Client: What surface does this nanobody cover on its target, the Binder of sperm protein homolog 1-like of placental mammals?

Consultant: A patch of strands, loops and a little helix, where aromatic side chains mix with positively charged arginines. The structures, and every verdict on binding, are computed rather than measured.

Client: Here is the target: MAWHWGLLLAWVCLLHSAVALLEEETITHFPEIRDGECVFPFYYKNGTHYDCIKGKAKHKWCSLNETYKGYWKYCAREDFASCVFPFWYRRLIYWECTDDGNAFGRKWCSLTQNFNKDRVWKYC

And the starting binder: QLQLVESGGGLVQAGGSLRLSCTASGSTDIIGWFRQGPGKEREFVAYIDTDDGSTYYADSVKGRFTISRDNAKNTLYLQMNSLKSEDTAVYYCAAEDRYEPGNTVWGKGTRVTVSS

Modelled complex:
């Protein structure tokens, strides 16, 4: 009778400990996975950034907050900034990528509605 | 401000070869060569994307000209083989302005004369 009760308590304790250990390991592994969405623009160190940046990092990355607070992720293909249409450049408004003024014929677009002010762009 | 300096132009016999150089004062992403023949408009020759090394050529020079880059020296090369009299031109190094893609930066040019 007493040894059966001691064995039942040992089994219940072992089960609770195993579940706790599994939950703790799962929580530890999951919290280490980077998640969230890039915020553009974001402020970091020495400026405002309208796309993923590399700096001294191994790959291009983005902030998960408007002001960088230590939360970030590496950029996947879908995390990079997109063209903003329409955009204002010199005296014209563009509804698509343009090679205007580019002798190489390389098409580009603005990352803001006002390129004349913000001067941020990407190739198309 | 980015500056581009060409060298290596000169007189060469038809069928011969010549190598042009362009030294950039700063980092470039898209850099290449244009040329302007006597009485003609400036035309594209070749460019290289310095990020991935991709090269692009005008049809008139494919198979005869090779563009390459020495990243350590920040120098662009144009190897011109099987030269023809129609290749006679002033050759210009050109690069995209990193901050305004609608603004192309130009060198002063180097003259190539192909004699028959």
């Amino acid at each position: 009778m007493a040894w059966h009760w001691g064995l039942l308590l040992a089994w219940v304790c072992l089960l609770h400990s195993a579940v706790a250990l599994l939950e703790e390991e799962t929580i530890t592994h999951f919290p280490e996975i980077r998640d969230g969405e890039c915020v553009f623009p974001f402020y970091y160190k020495n400026g405002t950034h309208y796309d993923c940046i590399k700096g001294k990092a191994k790959h291009k990355w983005c902030s998960l907050n408007e002001t960088y607070k230590g939360y970030w992720k590496y950029c996947a293909r879908e995390d990079f900034a997109s063209c903003v249409f329409p955009f204002w450049y010199r005296r014209l408004i563009y509804w698509e990528c343009t090679d205007d003024g580019n002798a190489f014929g390389r098409k580009w677009c603005s990352l803001t509605q006002n390129f004349n002010k913000d001067r941020v762009w990407k190739y198309c | 401000q980015l500056q581009l300096v060409e060298s290596g132009g000169g007189l060469v016999q038809a069928g011969g070869s010549l190598r042009l150089s362009c030294t950039a004062s700063g980092s470039t992403d898209i850099i290449g060569w244009f040329r302007q023949g006597p009485g003609k408009e400036r035309e594209f020759v070749a460019y290289i994307d310095t990020d991935d090394g991709s090269t692009y050529y005008a049809d008139s020079v494919k198979g005869r000209f090779t563009i390459s880059r020495d990243n350590a020296k920040n120098t662009l090369y144009l190897q011109m083989n099987s030269l023809k009299s129609e290749d006679t031109a002033v050759y210009y190094c050109a690069a995209e302005d990193r901050y305004e893609p609608g603004n192309t930066v130009w060198g002063k040019g180097t003259r190539v004369t192909v004699s028959s």

How do they meet?

Consultant: Numbering runs sequentially along each chain, with no antibody scheme. In the binder's third hypervariable loop, Pro101 rests against target Trp108, Phe115 and Trp121, while Glu100 forms salt bridges with target Arg90 and Arg119. Binder Ile30, Phe34 and Tyr47 gather around target Phe104. This design is our first template, meaning the best so far, on which each trial is built.

Client: Is p.Gly102Val bad news for binding?

Consultant: Yes, the prediction is very bad news. Binder Gly102 only brushes target Tyr89, Arg90, Trp108 and the loop from Asp100 to Asn102, yet with valine no reliable pose emerges. The turn may lack room for a side chain, or need glycine's backbone freedom.

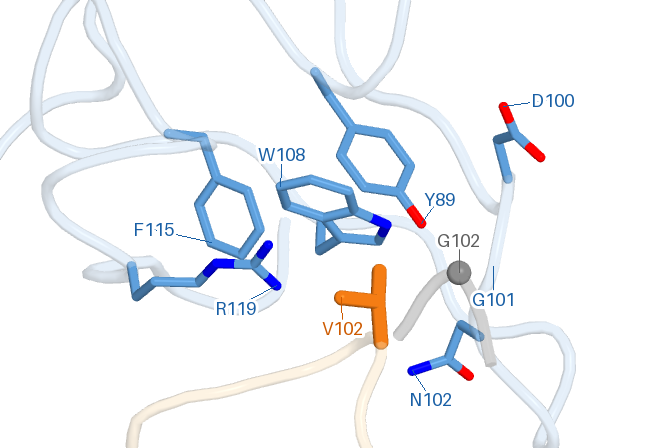
The edit p.Gly102Val, with the old residue in gray, the new in orange, and target residues including Tyr89, Asn102 and Trp108 in blue. Throughout, dashed lines are the polar contacts of just the one model drawn; the discussion ignores those that don't recur across predictions.

Client: Does p.Asn103Ile disrupt association with the target?

Consultant: Yes, predicted association is severely disrupted. Binder Asn103 merely grazes target Gly101, but the isoleucine variant cannot be placed with confidence. So faint a contact doesn't explain the loss.

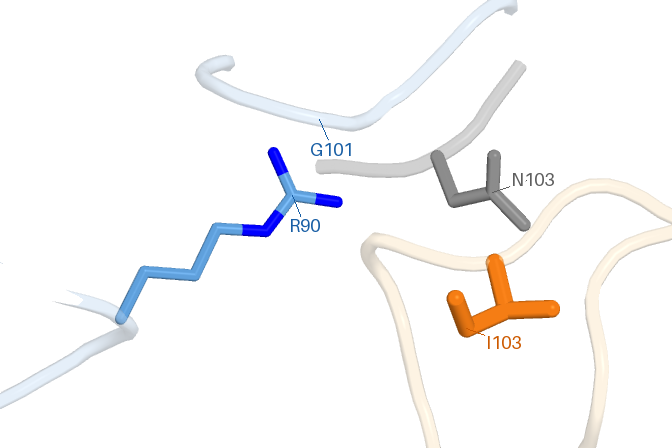
The edit p.Asn103Ile beside target Arg90 and Gly101.

Client: Consider p.Ile30Asn with p.Pro101Leu. Do they raise, lower or preserve binding?

Consultant: They lower predicted binding sharply. Binder Ile30 lies against target Phe104 and Arg106, and binder Pro101 supplements its aromatic contacts with a backbone hydrogen bond to target Asn102. The variant has no dependable pose. Losing either a greasy contact or proline's rigidity could be responsible.

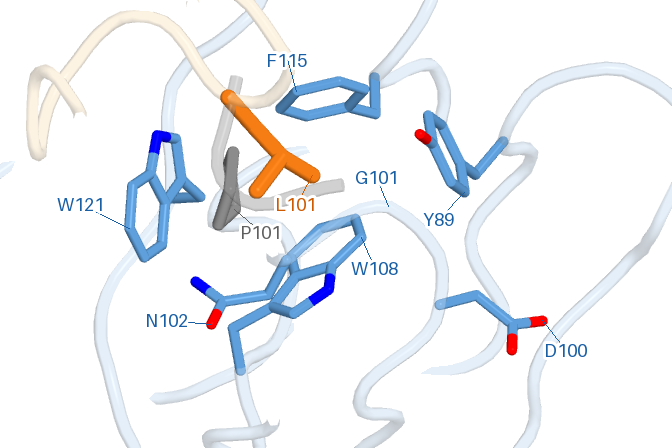
The edit p.Pro101Leu among target Trp108, Phe115 and Trp121.

Client: Can p.Asp29Phe with p.Ala95Arg be regarded as beneficial for engaging the target?

Consultant: Yes, the pair is predicted to be beneficial, and both edits enter the template. Where binder Asp29 hardly reaches target Tyr123, phenylalanine lies against both Trp121 and Tyr123. Binder residue 95 only skims target Phe104, before and after. Elsewhere, binder Asp51 gains a hydrogen bond to the backbone of target Gly55, and binder Ile30 leaves target Arg106. Aromatic packing is a plausible cause, but neither edit is tested alone.

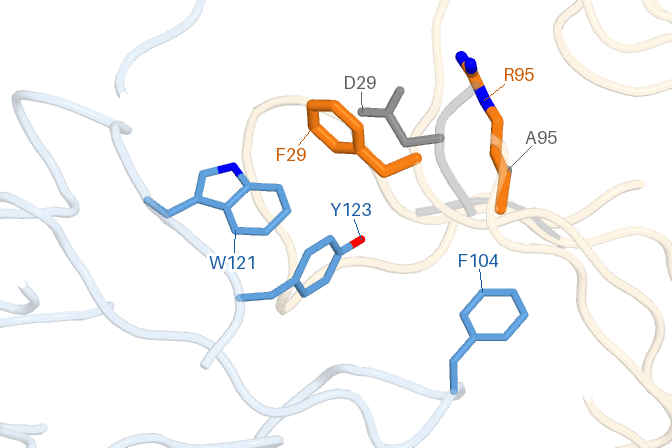
The edits p.Asp29Phe and p.Ala95Arg near target Phe104, Trp121 and Tyr123, with the old binder laid onto the new pose.

Client: Is p.Phe29Asn with p.Glu96Arg bad news for binding?

Consultant: Yes, very bad news in the model, with no trustworthy pose. The binder gives up its new aromatic ring and reverses the charge of Glu96, which hydrogen-bonds to target Asn102 and Tyr123. Arginine may suit this already positive surface poorly, though the effects can't be separated.

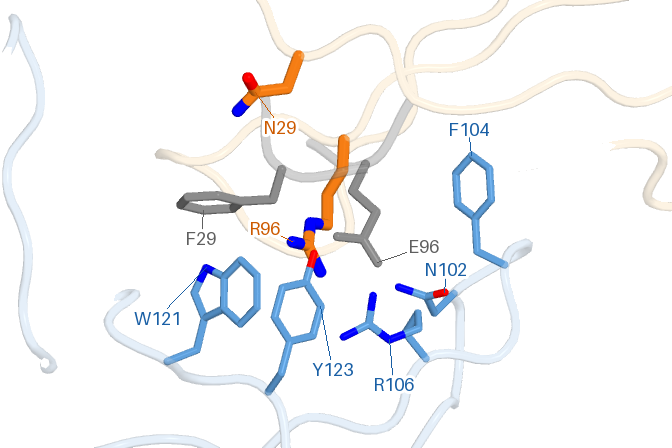
The edits p.Glu96Arg and p.Phe29Asn near target Asn102, Trp121 and Tyr123, with the variant laid onto the earlier pose.

Client: Do p.Asp49Pro and p.Arg95Lys disrupt association?

Consultant: Yes, computed association suffers greatly, and the pose becomes uncertain. In the template, binder Asp49 and Arg95 make only glancing contact with target Arg106 and Phe104, respectively. That explains little, although proline might distort the binder's framework strand.

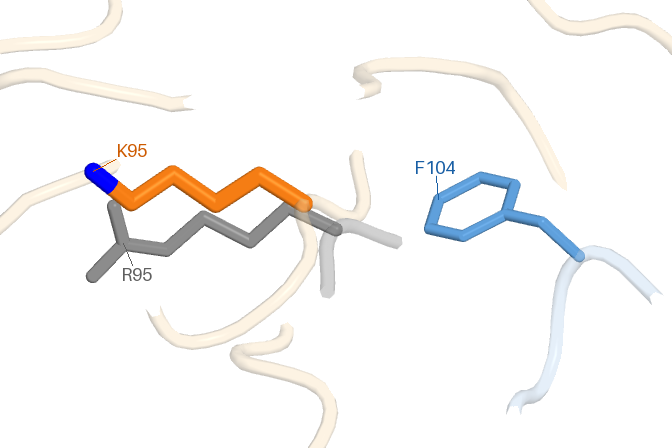
The edit p.Arg95Lys beside target Phe104.

Client: Consider p.Phe29Asn with p.Pro101Tyr. Is binding raised, lowered or preserved?

Consultant: Greatly lowered, by prediction. Binder Phe29 and Pro101 together cover target Trp108, Phe115, Trp121 and Tyr123, and their replacements yield no convincing complex. Asparagine may be too polar for those rings, or tyrosine too bulky for proline's place.

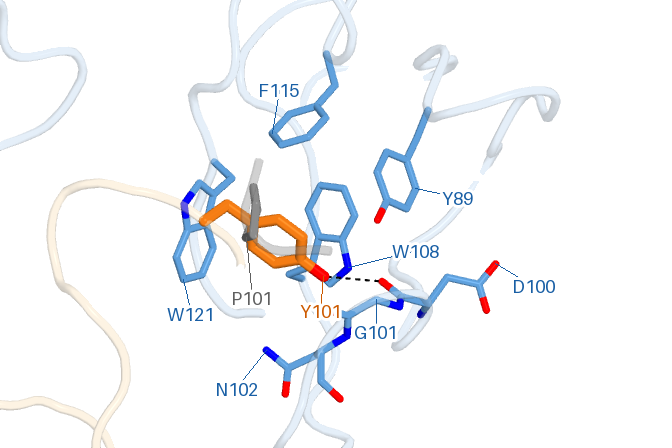
The edit p.Pro101Tyr among target Trp108, Phe115 and Trp121.

Client: Can p.Ala94Thr with p.Thr104Ser be regarded as beneficial?

Consultant: No, the pair is predicted to be highly detrimental. Binder Ala94 scarcely meets target Phe104, while binder Thr104 leans on target Ala103 and hydrogen-bonds to its backbone. The variant finds no reliable pose. Serine keeps the hydroxyl, so the missing methyl or the extra bulk at binder position 94 may matter.

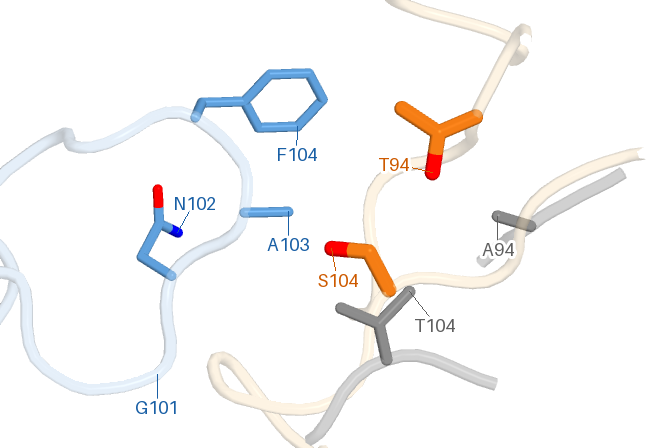
The edits p.Thr104Ser and p.Ala94Thr beside target Ala103 and Phe104.

Client: Is p.Glu100Asp bad news for binding?

Consultant: No, the prediction is good news, and the edit joins the template. Like glutamate, aspartate hydrogen-bonds to target Tyr89, lies against Tyr89 and Phe115, and pairs with Arg90 and Arg119. The shorter side chain may let the binder settle differently. Its Ile30, Tyr47 and Asp51 gain contact with target Tyr123, Arg106 and Ile53, respectively. Meanwhile, binder Glu96 loses its hold on target Asn102 and Phe104, and binder Thr104 its hydrogen bond to target Ala103.

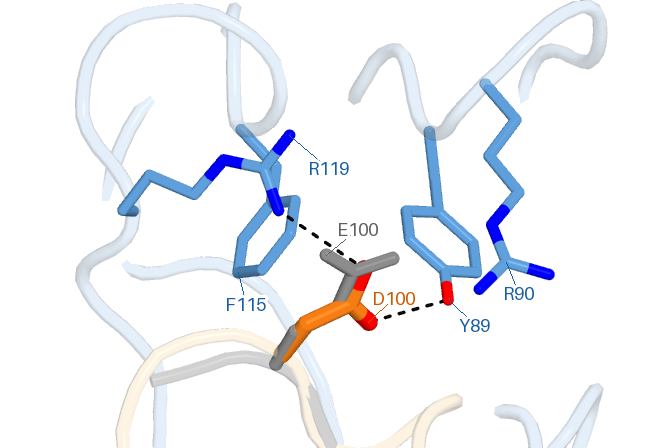
The edit p.Glu100Asp among target Tyr89, Arg90, Phe115 and Arg119.

Client: Do p.Asp51Leu and p.Tyr99Ser disrupt association?

Consultant: No, predicted association is promoted, and the template takes both. Binder Asp51 touches target Ile53 and Lys54 and hydrogen-bonds to the backbone of Lys54 and Gly55. Leucine instead settles against target Tyr44, Lys45 and His49, whose rings and lysine stem plausibly suit a nonpolar partner. Binder Tyr99 only brushes the target, whereas Ser99 makes a backbone hydrogen bond to target Arg119. Binder Ser27 also reaches target Asn46, and binder Phe29 reaches target Lys45 and Gly47. Either edit, or both, could account for the gain.

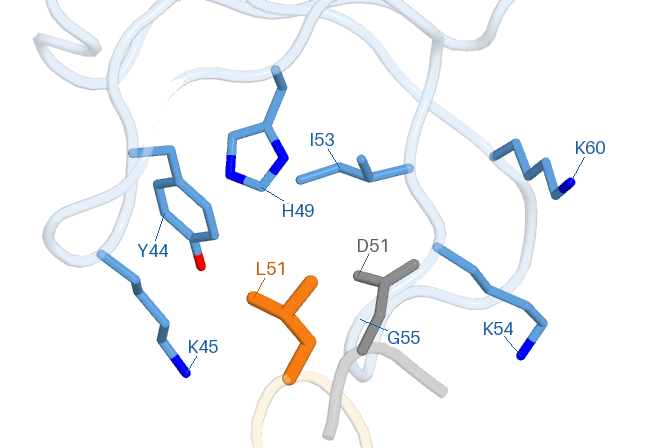
The edit p.Asp51Leu with target Tyr44, Lys45, His49, Ile53, Lys54 and Gly55.

Client: Consider p.Ala94Trp with p.Gly102Ser. Do they raise, lower or preserve binding?

Consultant: They lower modelled binding drastically, leaving no credible pose. Binder Ala94 lightly touches target Phe104, as binder Gly102 does the target loop around Gly101. Every variant enlarging either residue fares badly, which suggests that smallness matters, though position 94 never changes alone.

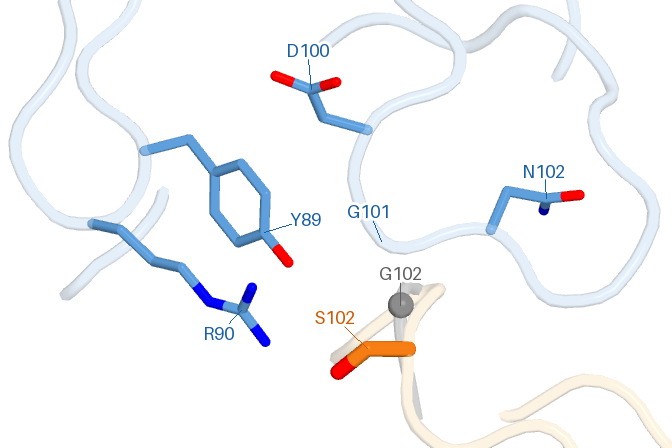
The edit p.Gly102Ser beside target Tyr89, Arg90 and Gly101.

Client: Can p.Asn103Tyr be regarded as beneficial?

Consultant: No, it is predicted to be detrimental. Like asparagine, tyrosine only skims target Arg90 and Gly101, adding a faint touch on Tyr89. Binder Ile30 and Glu96 regain some contacts, while binder Phe29 loses target Lys45. The ring apparently finds nothing useful, but the contacts give no clear cause.

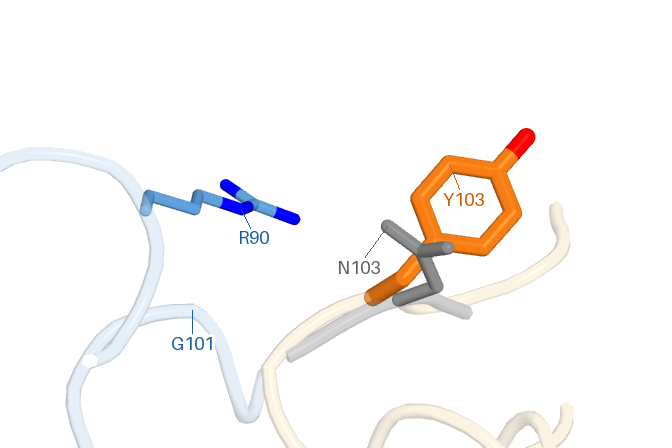
The edit p.Asn103Tyr beside target Arg90 and Gly101.

Client: Is p.Tyr47Trp with p.Leu51Ala bad news for binding?

Consultant: Yes, the prediction is bad news. Tryptophan keeps tyrosine's contact with target Phe104 and adds Arg106, but alanine abandons target Tyr44, Lys45 and His49, just grazing Gly55. Binder Ser27 and Phe29 also lose packing in that region. New contacts, including a salt bridge from binder Asp49 to target Arg106, seem not to compensate.

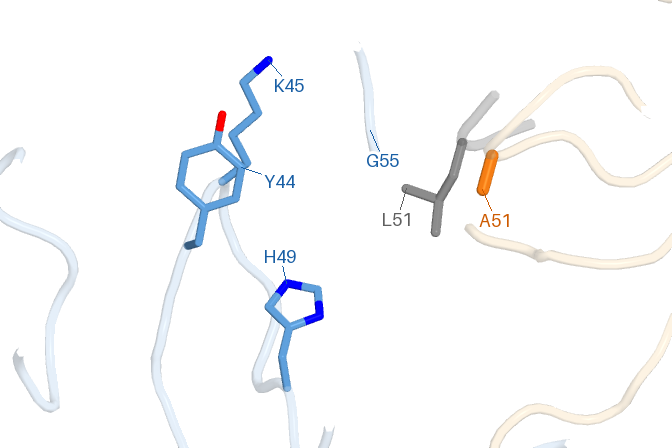
The edit p.Leu51Ala with target Tyr44, Lys45, His49 and Gly55.

Client: Do p.Ser27Asp and p.Ser99Thr disrupt association?

Consultant: No, computed association is essentially unaffected, and the template stays. Binder residue 27 still touches target Asn46, adding Gly47. Binder residue 99 keeps its hydrogen bond to target Arg119, probably because that bond uses the backbone.

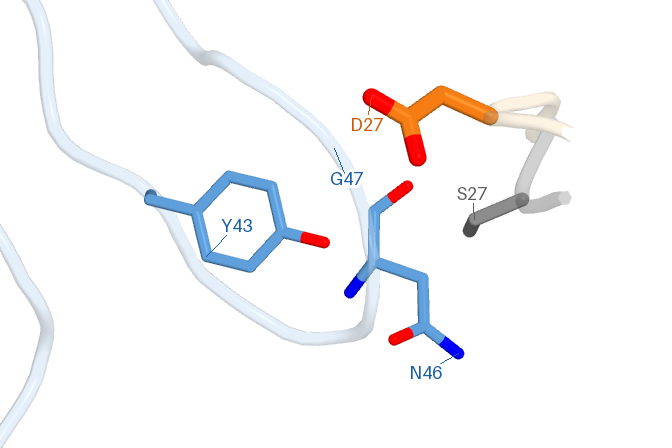
The edit p.Ser27Asp near target Tyr43, Asn46 and Gly47, with the old binder laid onto the new pose.

Client: Consider p.Pro101Trp with p.Thr104Met. Is binding raised, lowered or preserved?

Consultant: Steeply lowered, in the prediction. Tryptophan keeps proline's aromatic partners and adds target Tyr89 and Gly101, while methionine extends from target Ala103 to Phe104. However, binder residues 98, 99 and 101 lose their backbone hydrogen bonds to target Trp121, Arg119 and Asn102, and binder Asp100 loses its hydrogen bond to target Tyr89. The added bulk may unseat the loop despite the extra packing.

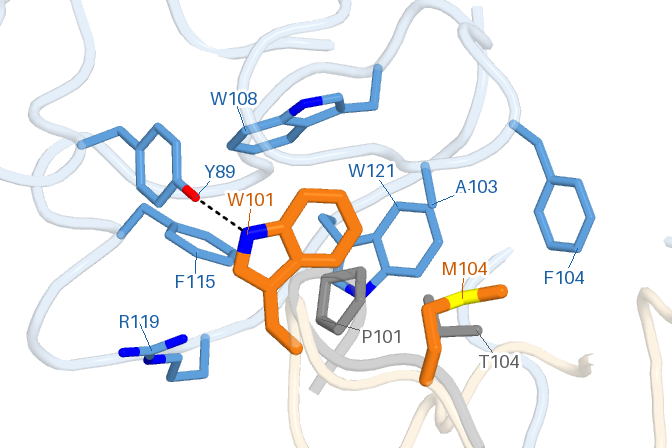
The edits p.Pro101Trp and p.Thr104Met near target Tyr89, Ala103, Phe104 and Trp121, with the old binder laid onto the new pose.

Client: Can p.Asn103Asp with p.Thr104Ile be regarded as beneficial?

Consultant: No, the pair is expected to be detrimental. Binder residue 103 still hardly meets target Arg90, despite its new charge, and isoleucine adds target Phe104 to threonine's contact with Ala103. Binder Phe29 shifts from target Lys45 and Gly47 to Trp121 and Tyr123, and binder Leu51 trades target Lys45 for Ile53. That rearrangement may be the cost, though neither edit can be singled out.

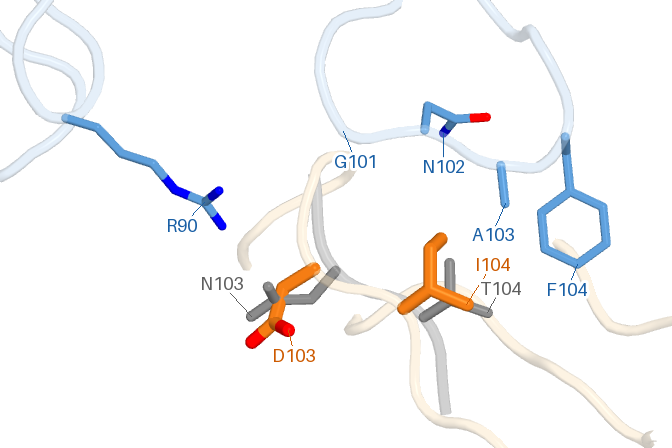
The edits p.Thr104Ile and p.Asn103Asp beside target Arg90, Ala103 and Phe104.

Client: Which design comes out best overall?

Consultant: The template carrying p.Asp29Phe, p.Asp51Leu, p.Ala95Arg, p.Tyr99Ser and p.Glu100Asp. It is predicted to bind far better than the start, with a confidently modelled interface.

Its sequence is: QLQLVESGGGLVQAGGSLRLSCTASGSTFIIGWFRQGPGKEREFVAYIDTLDGSTYYADSVKGRFTISRDNAKNTLYLQMNSLKSEDTAVYYCAREDRSDPGNTVWGKGTRVTVSS

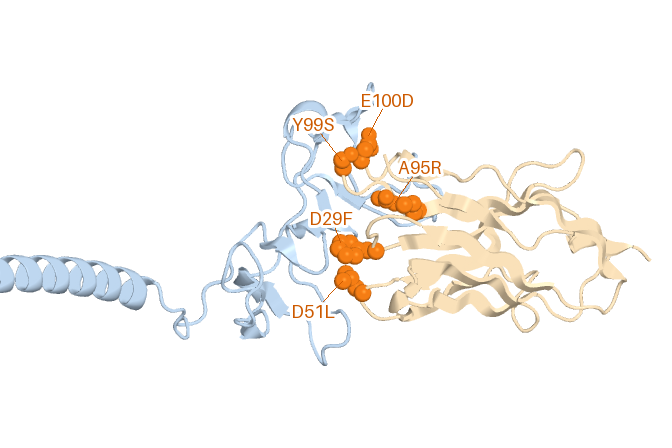
The whole final complex, with the target pale blue, the binder pale orange and side chains that differ from the start as orange spheres.

Client: So what does this target want from a binder?

Consultant: The predictions favor a compact binder loop anchored by backbone hydrogen bonds. It carries a short acid at 100 for target Tyr89, Arg90 and Arg119, proline at 101 for target Trp108, Phe115 and Trp121, and glycine at 102. Serine or threonine serves at binder position 99, and binder Glu96 hydrogen-bonds to target Tyr123.

They also favor nonpolar cover nearby: binder Phe29 and Leu51 around target Lys45 and His49, and binder Ile30, Phe34, Tyr47, Thr104 and Trp106 over target Ala103 and Phe104.

In the binder, they argue against replacing Gly102 or Asn103. From paired edits only, they also discourage replacing Pro101 or Thr104, enlarging Ala94, shrinking Leu51, and placing asparagine at 29, proline at 49 or arginine at 96. Extra packing appears a poor trade when it costs the loop its hydrogen bonds.